# Reshaping a minibinder against dihydroorotate dehydrogenase B

The starting design is a 78-residue minibinder that lays a helix and a strand against the catalytic subunit of bacterial dihydroorotate dehydrogenase B (NAD(+)). All structures and changes in binding described here are computed, and none has been checked by measurement.

Target sequence: MGMAIDIRTWRPVLGNVVGGLSGPAIKPVALRMVWQVASAVKVPVVGMGGIMSAEDAIEFLLAGASAVSVGTANFVNPLAVVEIAEGIERYLGERGIENIADIVGMLKTE

Starting design: MSEKSKKRLEKQAEQFKEQMPSIMKQLGINEDKEKEIVLVMGFALDDGNAKAESAEGKVKSLDDMRAINEELVAKLLN

Predicted starting complex, target first:
């Protein structure tokens, strides 16, 4: 079972994430696993798996990853790490968030 | 695991190694602090099937992170 997070509301996208549980759609599975583990432990969690964009990385942070590693995107775009970092900075700036750590684990499950 | 999948995993492991200094900075880990326990999650594809594994350890330096990466890769290969 996979997961997606709306980075505008910090709430889960309702419903099942179906399809692509094999192949290139590993991100929803990775994201849910990170969320489950980060919710169960108090130590920092490093998440990776299917991060292709700044939005993807932000989902992992909201789910509870204290850090992320970018793999697959680098095969397609050698500038992926820089672009993702810049996108995250832009996202934080737009929201007046000074410290990236402030969004870690902030997913709202009500 | 197929030879194609093993090569992909090895490249993932190398990319993680290249990002370790940045990851440690993201975590706020440095040699001036007590070792902190860090859990690393990794994922691999084997003939279209997803594998998920984790490894943890006390981290103060890059050598500690490399040990976690080696354990993680070993688990994913099995």
């Amino acid at each position: 079972m996979g997961m997606a997070i709306d980075i505008r509301t910090w709430r889960p996208v309702l419903g099942n994430v179906v399809g692509g549980l094999s192949g290139p759609a590993i991100k929803p599975v990775a994201l849910r696993m990170v969320w489950q583990v980060a919710s169960a432990v108090k130590v920092p969690v490093v998440g990776m798996g299917g991060i292709m964009s700044a939005e993807d990385a932000i989902e992992f942070l909201l789910a509870g990853a204290s850090a992320v590693s970018v793999g697959t995107a680098n095969f397609v775009n050698p500038l992926a790490v820089v672009e993702i970092a810049e996108g995250i900075e832009r996202y934080l700036g737009e929201r007046g968030i000074e410290n990236i750590a402030d969004i870690v684990g902030m997913l709202k499950t009500e | 695991m197929s030879e194609k999948s093993k090569k992909r995993l090895e490249k993932q492991a190398e990319q993680f190694k290249e990002q370790m200094p940045s990851i440690m900075k993201q975590l706020g880990i440095n040699e001036d602090k007590e070792k902190e326990i860090v859990l690393v999650m990794g994922f691999a594809l084997d003939d279209g099937n997803a594998k998920a594994e984790s490894a943890e350890g006390k981290v103060k330096s890059l050598d500690d992170m490399r040990a976690i990466n080696e354990e993680l890769v070993a688990k994913l290969l099995n």

The binder's first strand pairs with the target backbone at P44 and V46, while its L39, M41, F43 and L45 cover a hydrophobic target helix from I26 to V37. The binder's first helix runs from target F75 past M48 to A67. Each new design is compared with the working design, the best one so far.

## Design 1: F43L and N78A

With F43L and N78A, the modelled interaction gets much weaker. Binder F43 rests against target I26, A30, M33 and M48, whereas binder N78 has no lasting contact. Leucine may fill the ring's space poorly, but the replacements are not separated and the variant cannot be placed reliably.

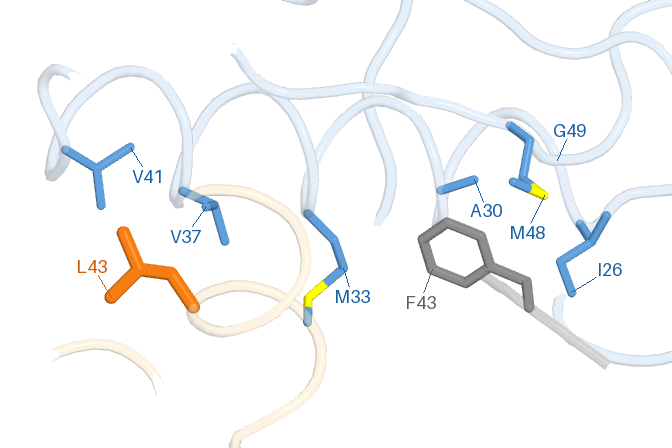
F43L, overlaid on the earlier pose near target I26, A30, M33 and M48, with the old side chain gray, the new one orange and target residues blue. The close-ups each come from a single predicted structure, whose polar contacts are dashed; the text counts only contacts that most of the models share.

## Design 2: Q12M

Q12M weakens the modelled interaction. Binder Q12, in the first helix, has no persistent target contact, and the methionine variant's position is uncertain, so contacts do not explain the loss.

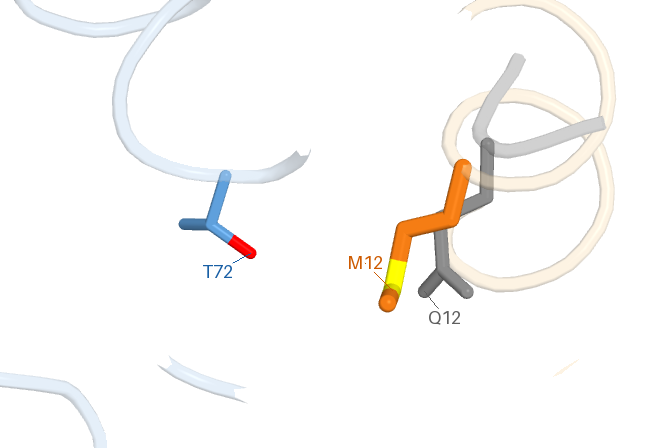
Q12M beside target T72.

## Design 3: L27P

The modelled interaction is far weaker with L27P. Binder L27 lies against target S66 and A67. Proline lacks a backbone NH and may distort the helix, although no dependable pose shows this.

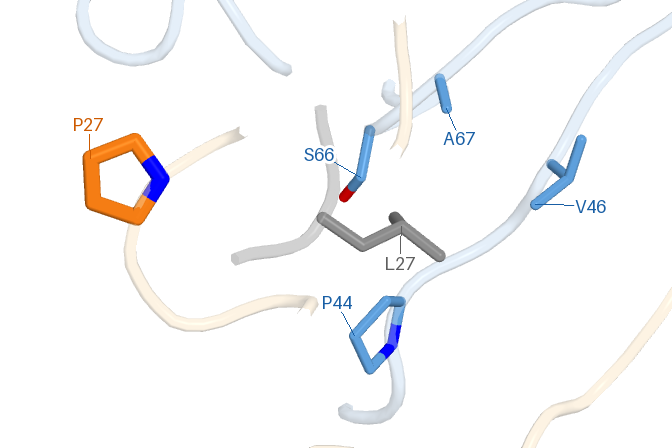
L27P on the earlier pose, near target P44, V46, S66 and A67.

## Design 4: Q19E and I23R

Together, Q19E and I23R greatly weaken the modelled interaction, leaving the pose unresolved. Binder Q19 hydrogen-bonds to target S69 and the V70 backbone, and binder I23 touches target V46. Glutamate cannot donate hydrogen bonds as the amide does, and arginine brings charge to a hydrophobic contact; either could be costly.

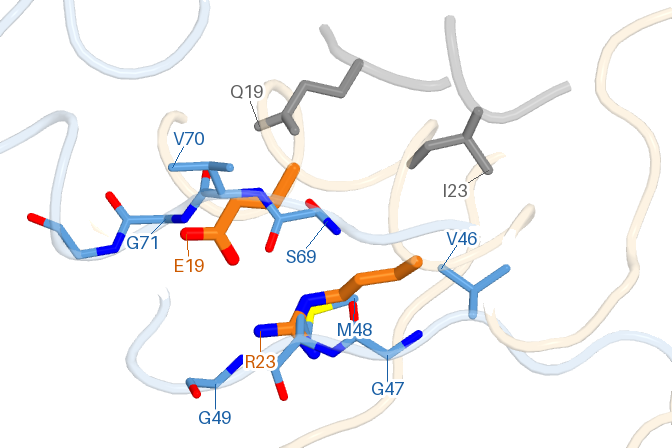
Q19E and I23R on the earlier pose, near target V46, S69 and V70.

## Design 5: E36D, L39S and A44L

Combining E36D, L39S and A44L makes the modelled interaction much weaker. Binder E36 and A44 only graze the target, but binder L39 meets target V37 and makes backbone bonds to P44 and V46. Serine, small and polar, may support this pairing poorly, though the cause is open and the new pose uncertain.

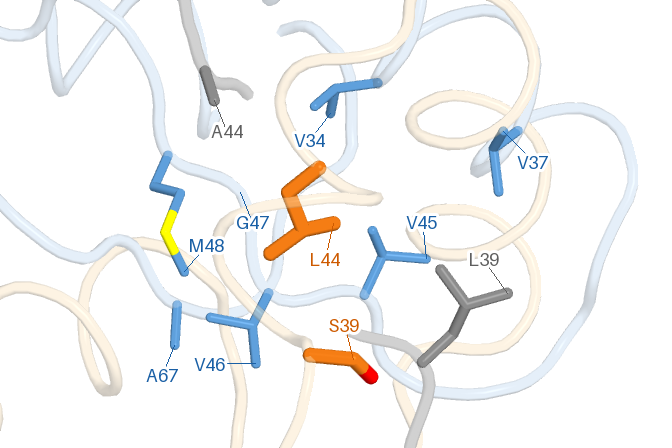
L39S and A44L on the earlier pose, near target V37, V45 and V46.

## Design 6: L27F

L27F sharply weakens the modelled interaction, and no trustworthy pose emerges. Since both phenylalanine and proline fare badly, the site beside target S66 and A67 may need leucine's shape as well as its hydrophobicity.

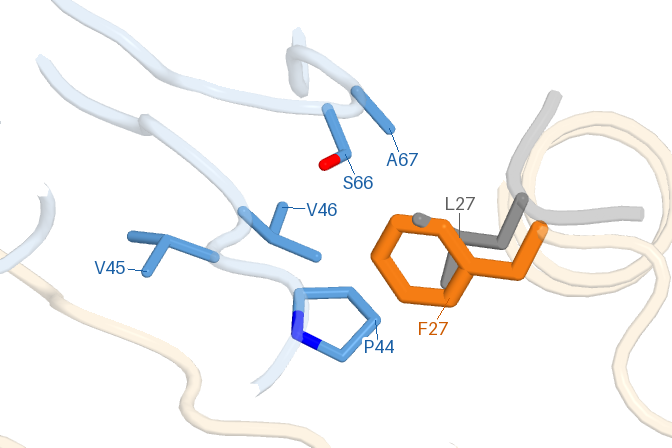
L27F near target P44, V46, S66 and A67.

## Design 7: L39K and L45S

L39K with L45S gives a far weaker modelled interaction. Binder L39 and L45 cover target V37 and I26, respectively. Charged or polar side chains probably suit these nonpolar partners less well, but the variant has no clear placement and neither replacement can be singled out.

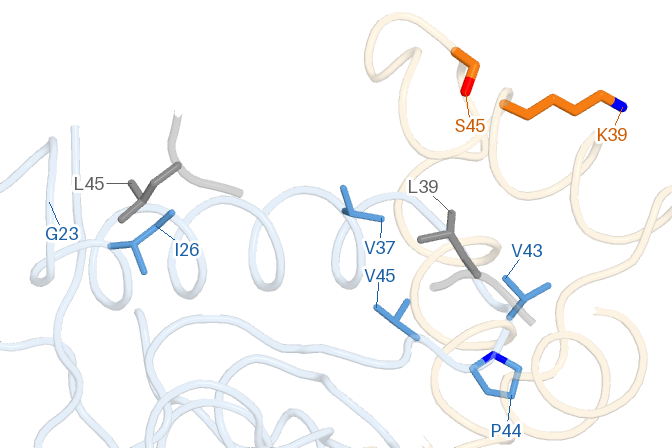
L39K and L45S on the earlier pose, near target I26, V37 and P44.

## Design 8: L45W

The modelled interaction gets weaker with L45W. Tryptophan is largely nonpolar but may be too bulky for leucine's place against target I26; the pose is too doubtful to tell.

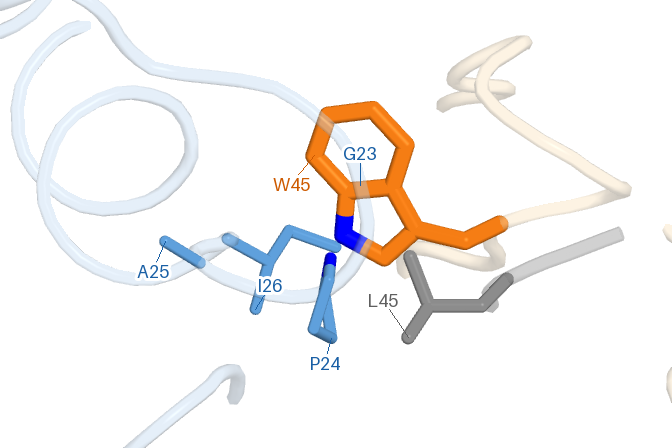
L45W beside target G23, P24, A25 and I26.

## Design 9: Q19L and I23T

Under Q19L and I23T, the modelled interaction weakens greatly. Leucine cannot make binder Q19's side-chain hydrogen bonds, and threonine offers target V46 less hydrophobic surface than isoleucine. Either might explain the loss, and the new contacts are undetermined.

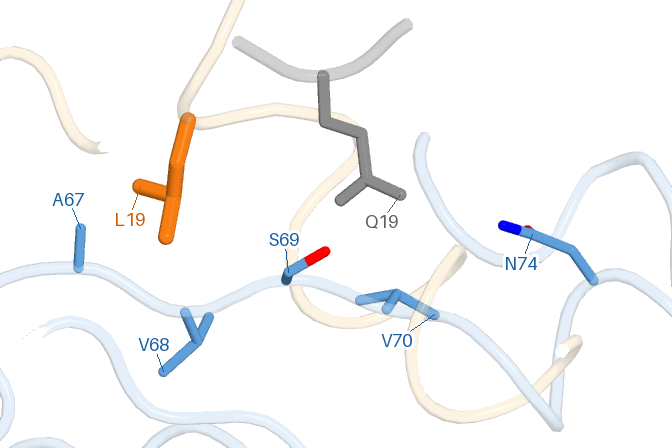
Q19L on the earlier pose, near target S69 and V70.

## Design 10: Q19K, E36L and F43S

Q19K, E36L and F43S leave the modelled interaction much weaker, with no settled pose. Binder E36 has little contact to lose. Lysine, however, replaces the amide bonded to target S69 and V70, and serine removes the ring against target I26, A30, M33 and M48, so both are plausible causes.

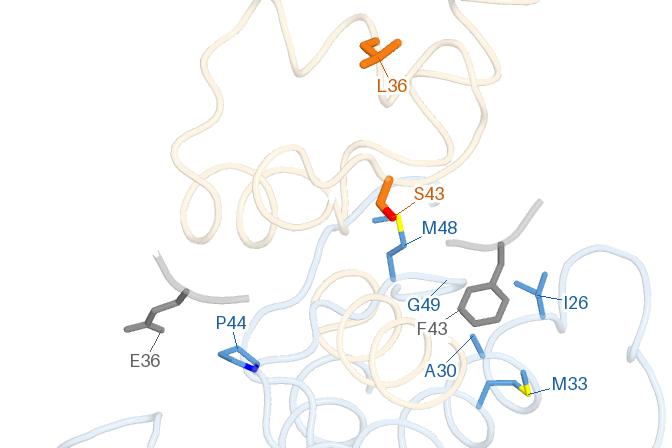
F43S and E36L on the earlier pose, near target I26, M33, P44 and M48.

## Design 11: A50L

A50L makes the modelled interaction stronger. In the binder's second strand, A50 just brushes target L21, whereas leucine reaches target I26, V29 and M33, probably burying more of that hydrophobic helix face. Binder M41 and F43 gain backbone bonds to target M48, and binder Q26 bonds to the target's S66 backbone. Binder Q15 and L27 lose touch with target F75 and A67, respectively. This becomes the working design.

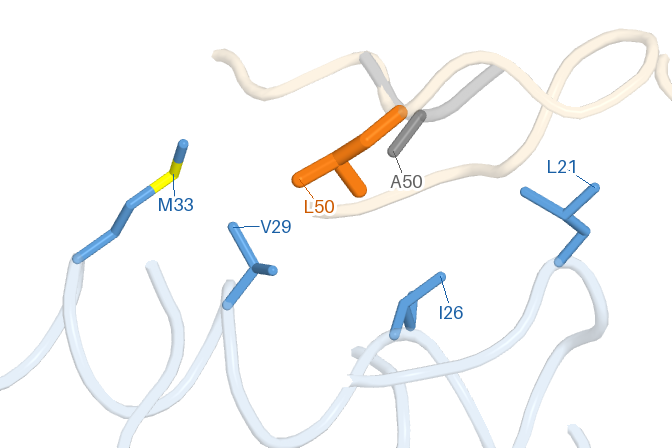
A50L among target L21, I26, V29 and M33.

## Design 12: A52Y

With A52Y, the modelled interaction is weaker. Alanine and tyrosine both touch target M33, and binder L27 regains target A67, so the contacts give no clear reason. The second strand may have little room here for a ring. The working design keeps alanine.

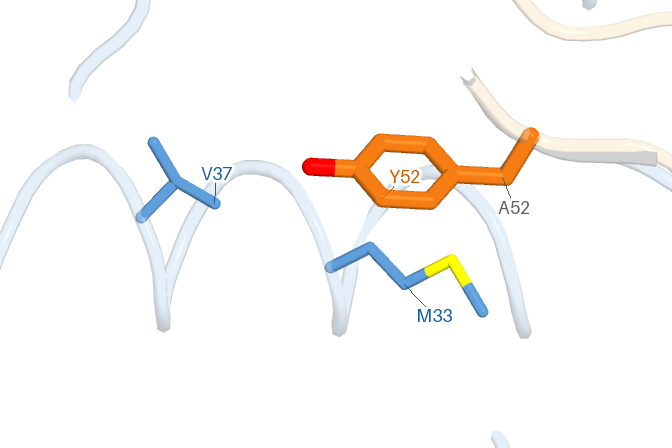
A52Y beside target M33 and V37.

## Design 13: Q12N and V38P

Q12N and V38P weaken the modelled interaction severely, and the binder's placement becomes unreliable. In the working design, binder Q12 touches target M48, and binder V38 skims target P44 and V46. Asparagine may fall short, or proline may disrupt the paired strand.

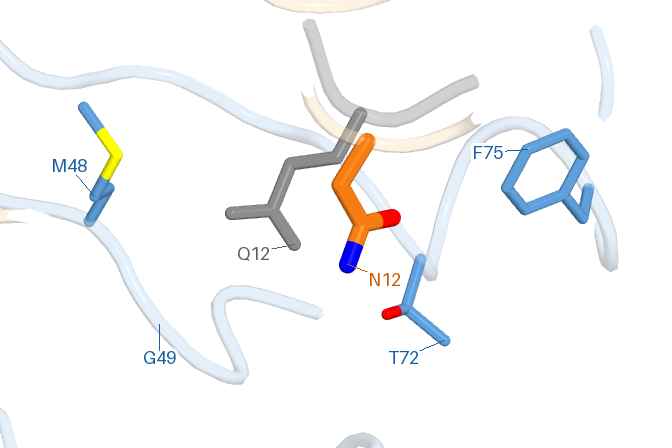
Q12N near target M48, G49, T72 and F75.

## Design 14: Q12M, A55V and E56R

The modelled interaction gets much stronger with Q12M, A55V and E56R. Binder residue 12 trades its contact with target M48 for light touches on T72 and F75. Residue 55 still has no stable contact. Binder R56 reaches target V43, as glutamate did not, perhaps using its long hydrocarbon segment.

The pose also moves. Binder Q15 recovers target F75, Q19 bonds to target S69, and L27 meets target P44. Binder Q26 and I37 leave target A67 and V43, and binder L39 loses its backbone bond to target P44. No single replacement can take the credit, particularly as Q12M alone was unfavorable in the starting design. All three enter the working design.

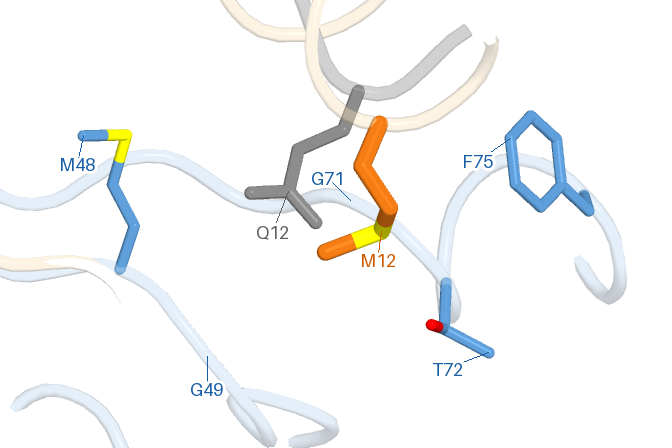
Q12M near target M48, T72 and F75.

## Design 15: S22M

S22M leaves the modelled interaction essentially unchanged. Methionine extends from the binder helix to target V81, where serine made no regular contact. An added hydrophobic contact need not bring a predicted gain, and serine stays.

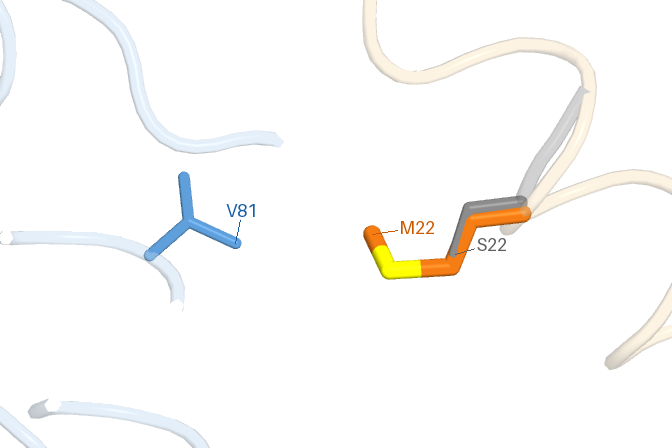
S22M beside target V81.

## Design 16: A52E and R56Q

A much weaker modelled interaction follows from A52E and R56Q. Binder E52 still touches target M33 but puts a charge against it, while the shorter Q56 hardly reaches target V43. The pose changes, reversing the contacts that binder Q15, Q19 and L27 gained in design 14, although binder M12, Q26 and I37 pick up others. Either replacement could be responsible, and neither is kept.

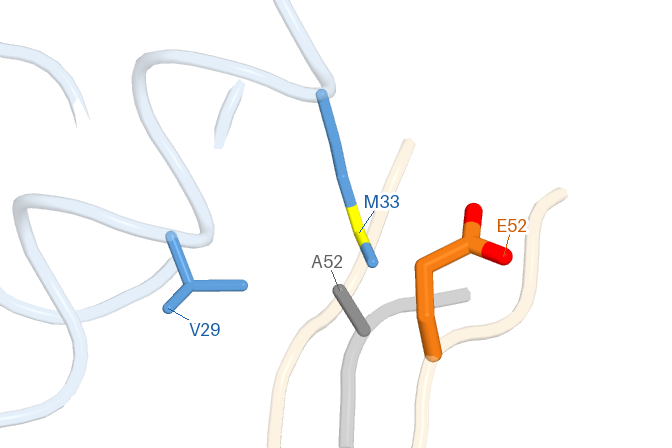
A52E beside target V29 and M33.

## Design 17: K11A

The modelled interaction is about as strong with K11A as without it. Both lysine and alanine touch target F75, suggesting that the charged tip contributes little. The working design retains lysine.

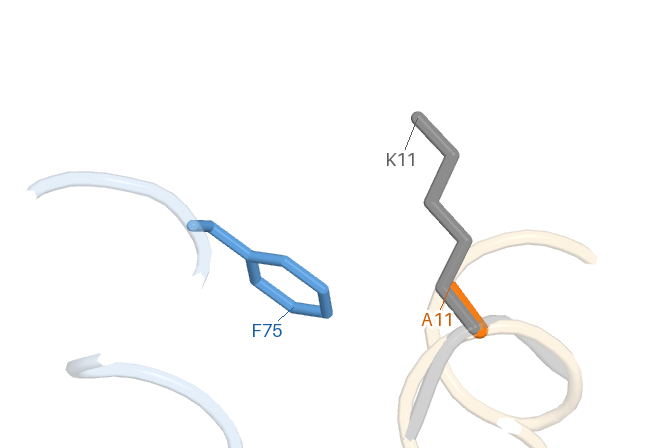
K11A beside target F75.

## Design 18: A44E and S54P

A44E and S54P strengthen the modelled interaction. Binder A44 sits against target I26, whereas glutamate only brushes A25 and I26. Binder S54 grazes target M33 and V37, whereas proline settles against M33. Binder M12 also gains target M48 as binder L39 loses it. Proline's nonpolar ring may suit methionine, but its effect is not isolated. Both replacements are kept.

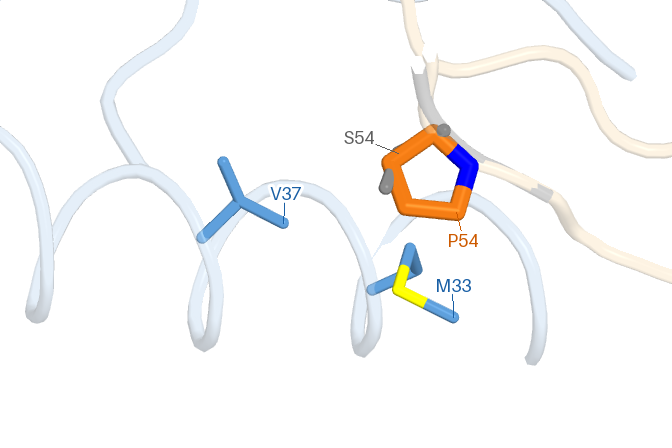
S54P beside target M33 and V37.

## What the target asks of a binder

Design 18 is the best overall, carrying Q12M, A44E, A50L, S54P, A55V and E56R. Its modelled interaction is far stronger than the starting design's, and its interface is predicted with confidence.

Final design: MSEKSKKRLEKMAEQFKEQMPSIMKQLGINEDKEKEIVLVMGFELDDGNLKAEPVRGKVKSLDDMRAINEELVAKLLN

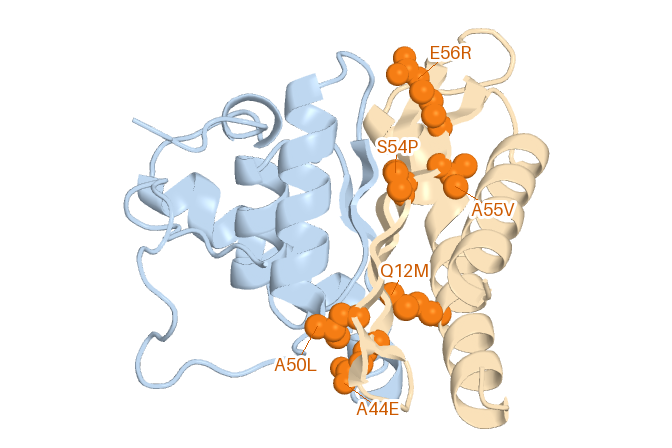
The final complex, with the target pale blue, the binder pale orange and side chains that differ from the start as orange spheres.

The predictions favor a binder strand paired with the target backbone at P44, V46 and M48. In the final model, binder V38, V40 and G42 make these bonds, a register one residue away from the earlier one. The hydrophobic target helix is best met by nonpolar side chains: binder V40 against M33, V34 and V37, binder L50 against A25, I26 and V29, and the compact A52 and P54 against M33. Leucine at 50 is the one gain isolated to a single replacement. Binder R56 supplies a long side chain to target V43.

Along the binder helix, the models favor keeping Q19 for hydrogen bonds to target S69 and V70, and hydrophobic F16, I23 and L27 against target M48, V46 and P44. Binder Q15 adds a hydrogen bond to target N74, while alanine at 11 and methionine at 22 make little predicted difference.

The predictions disfavor proline or phenylalanine at binder position 27, and large rings at 45 or 52. Less certainly, because these come from combined replacements, they disfavor losing Q19 or F43, placing proline at 38, and putting polar or charged side chains at 23, 39 or 52.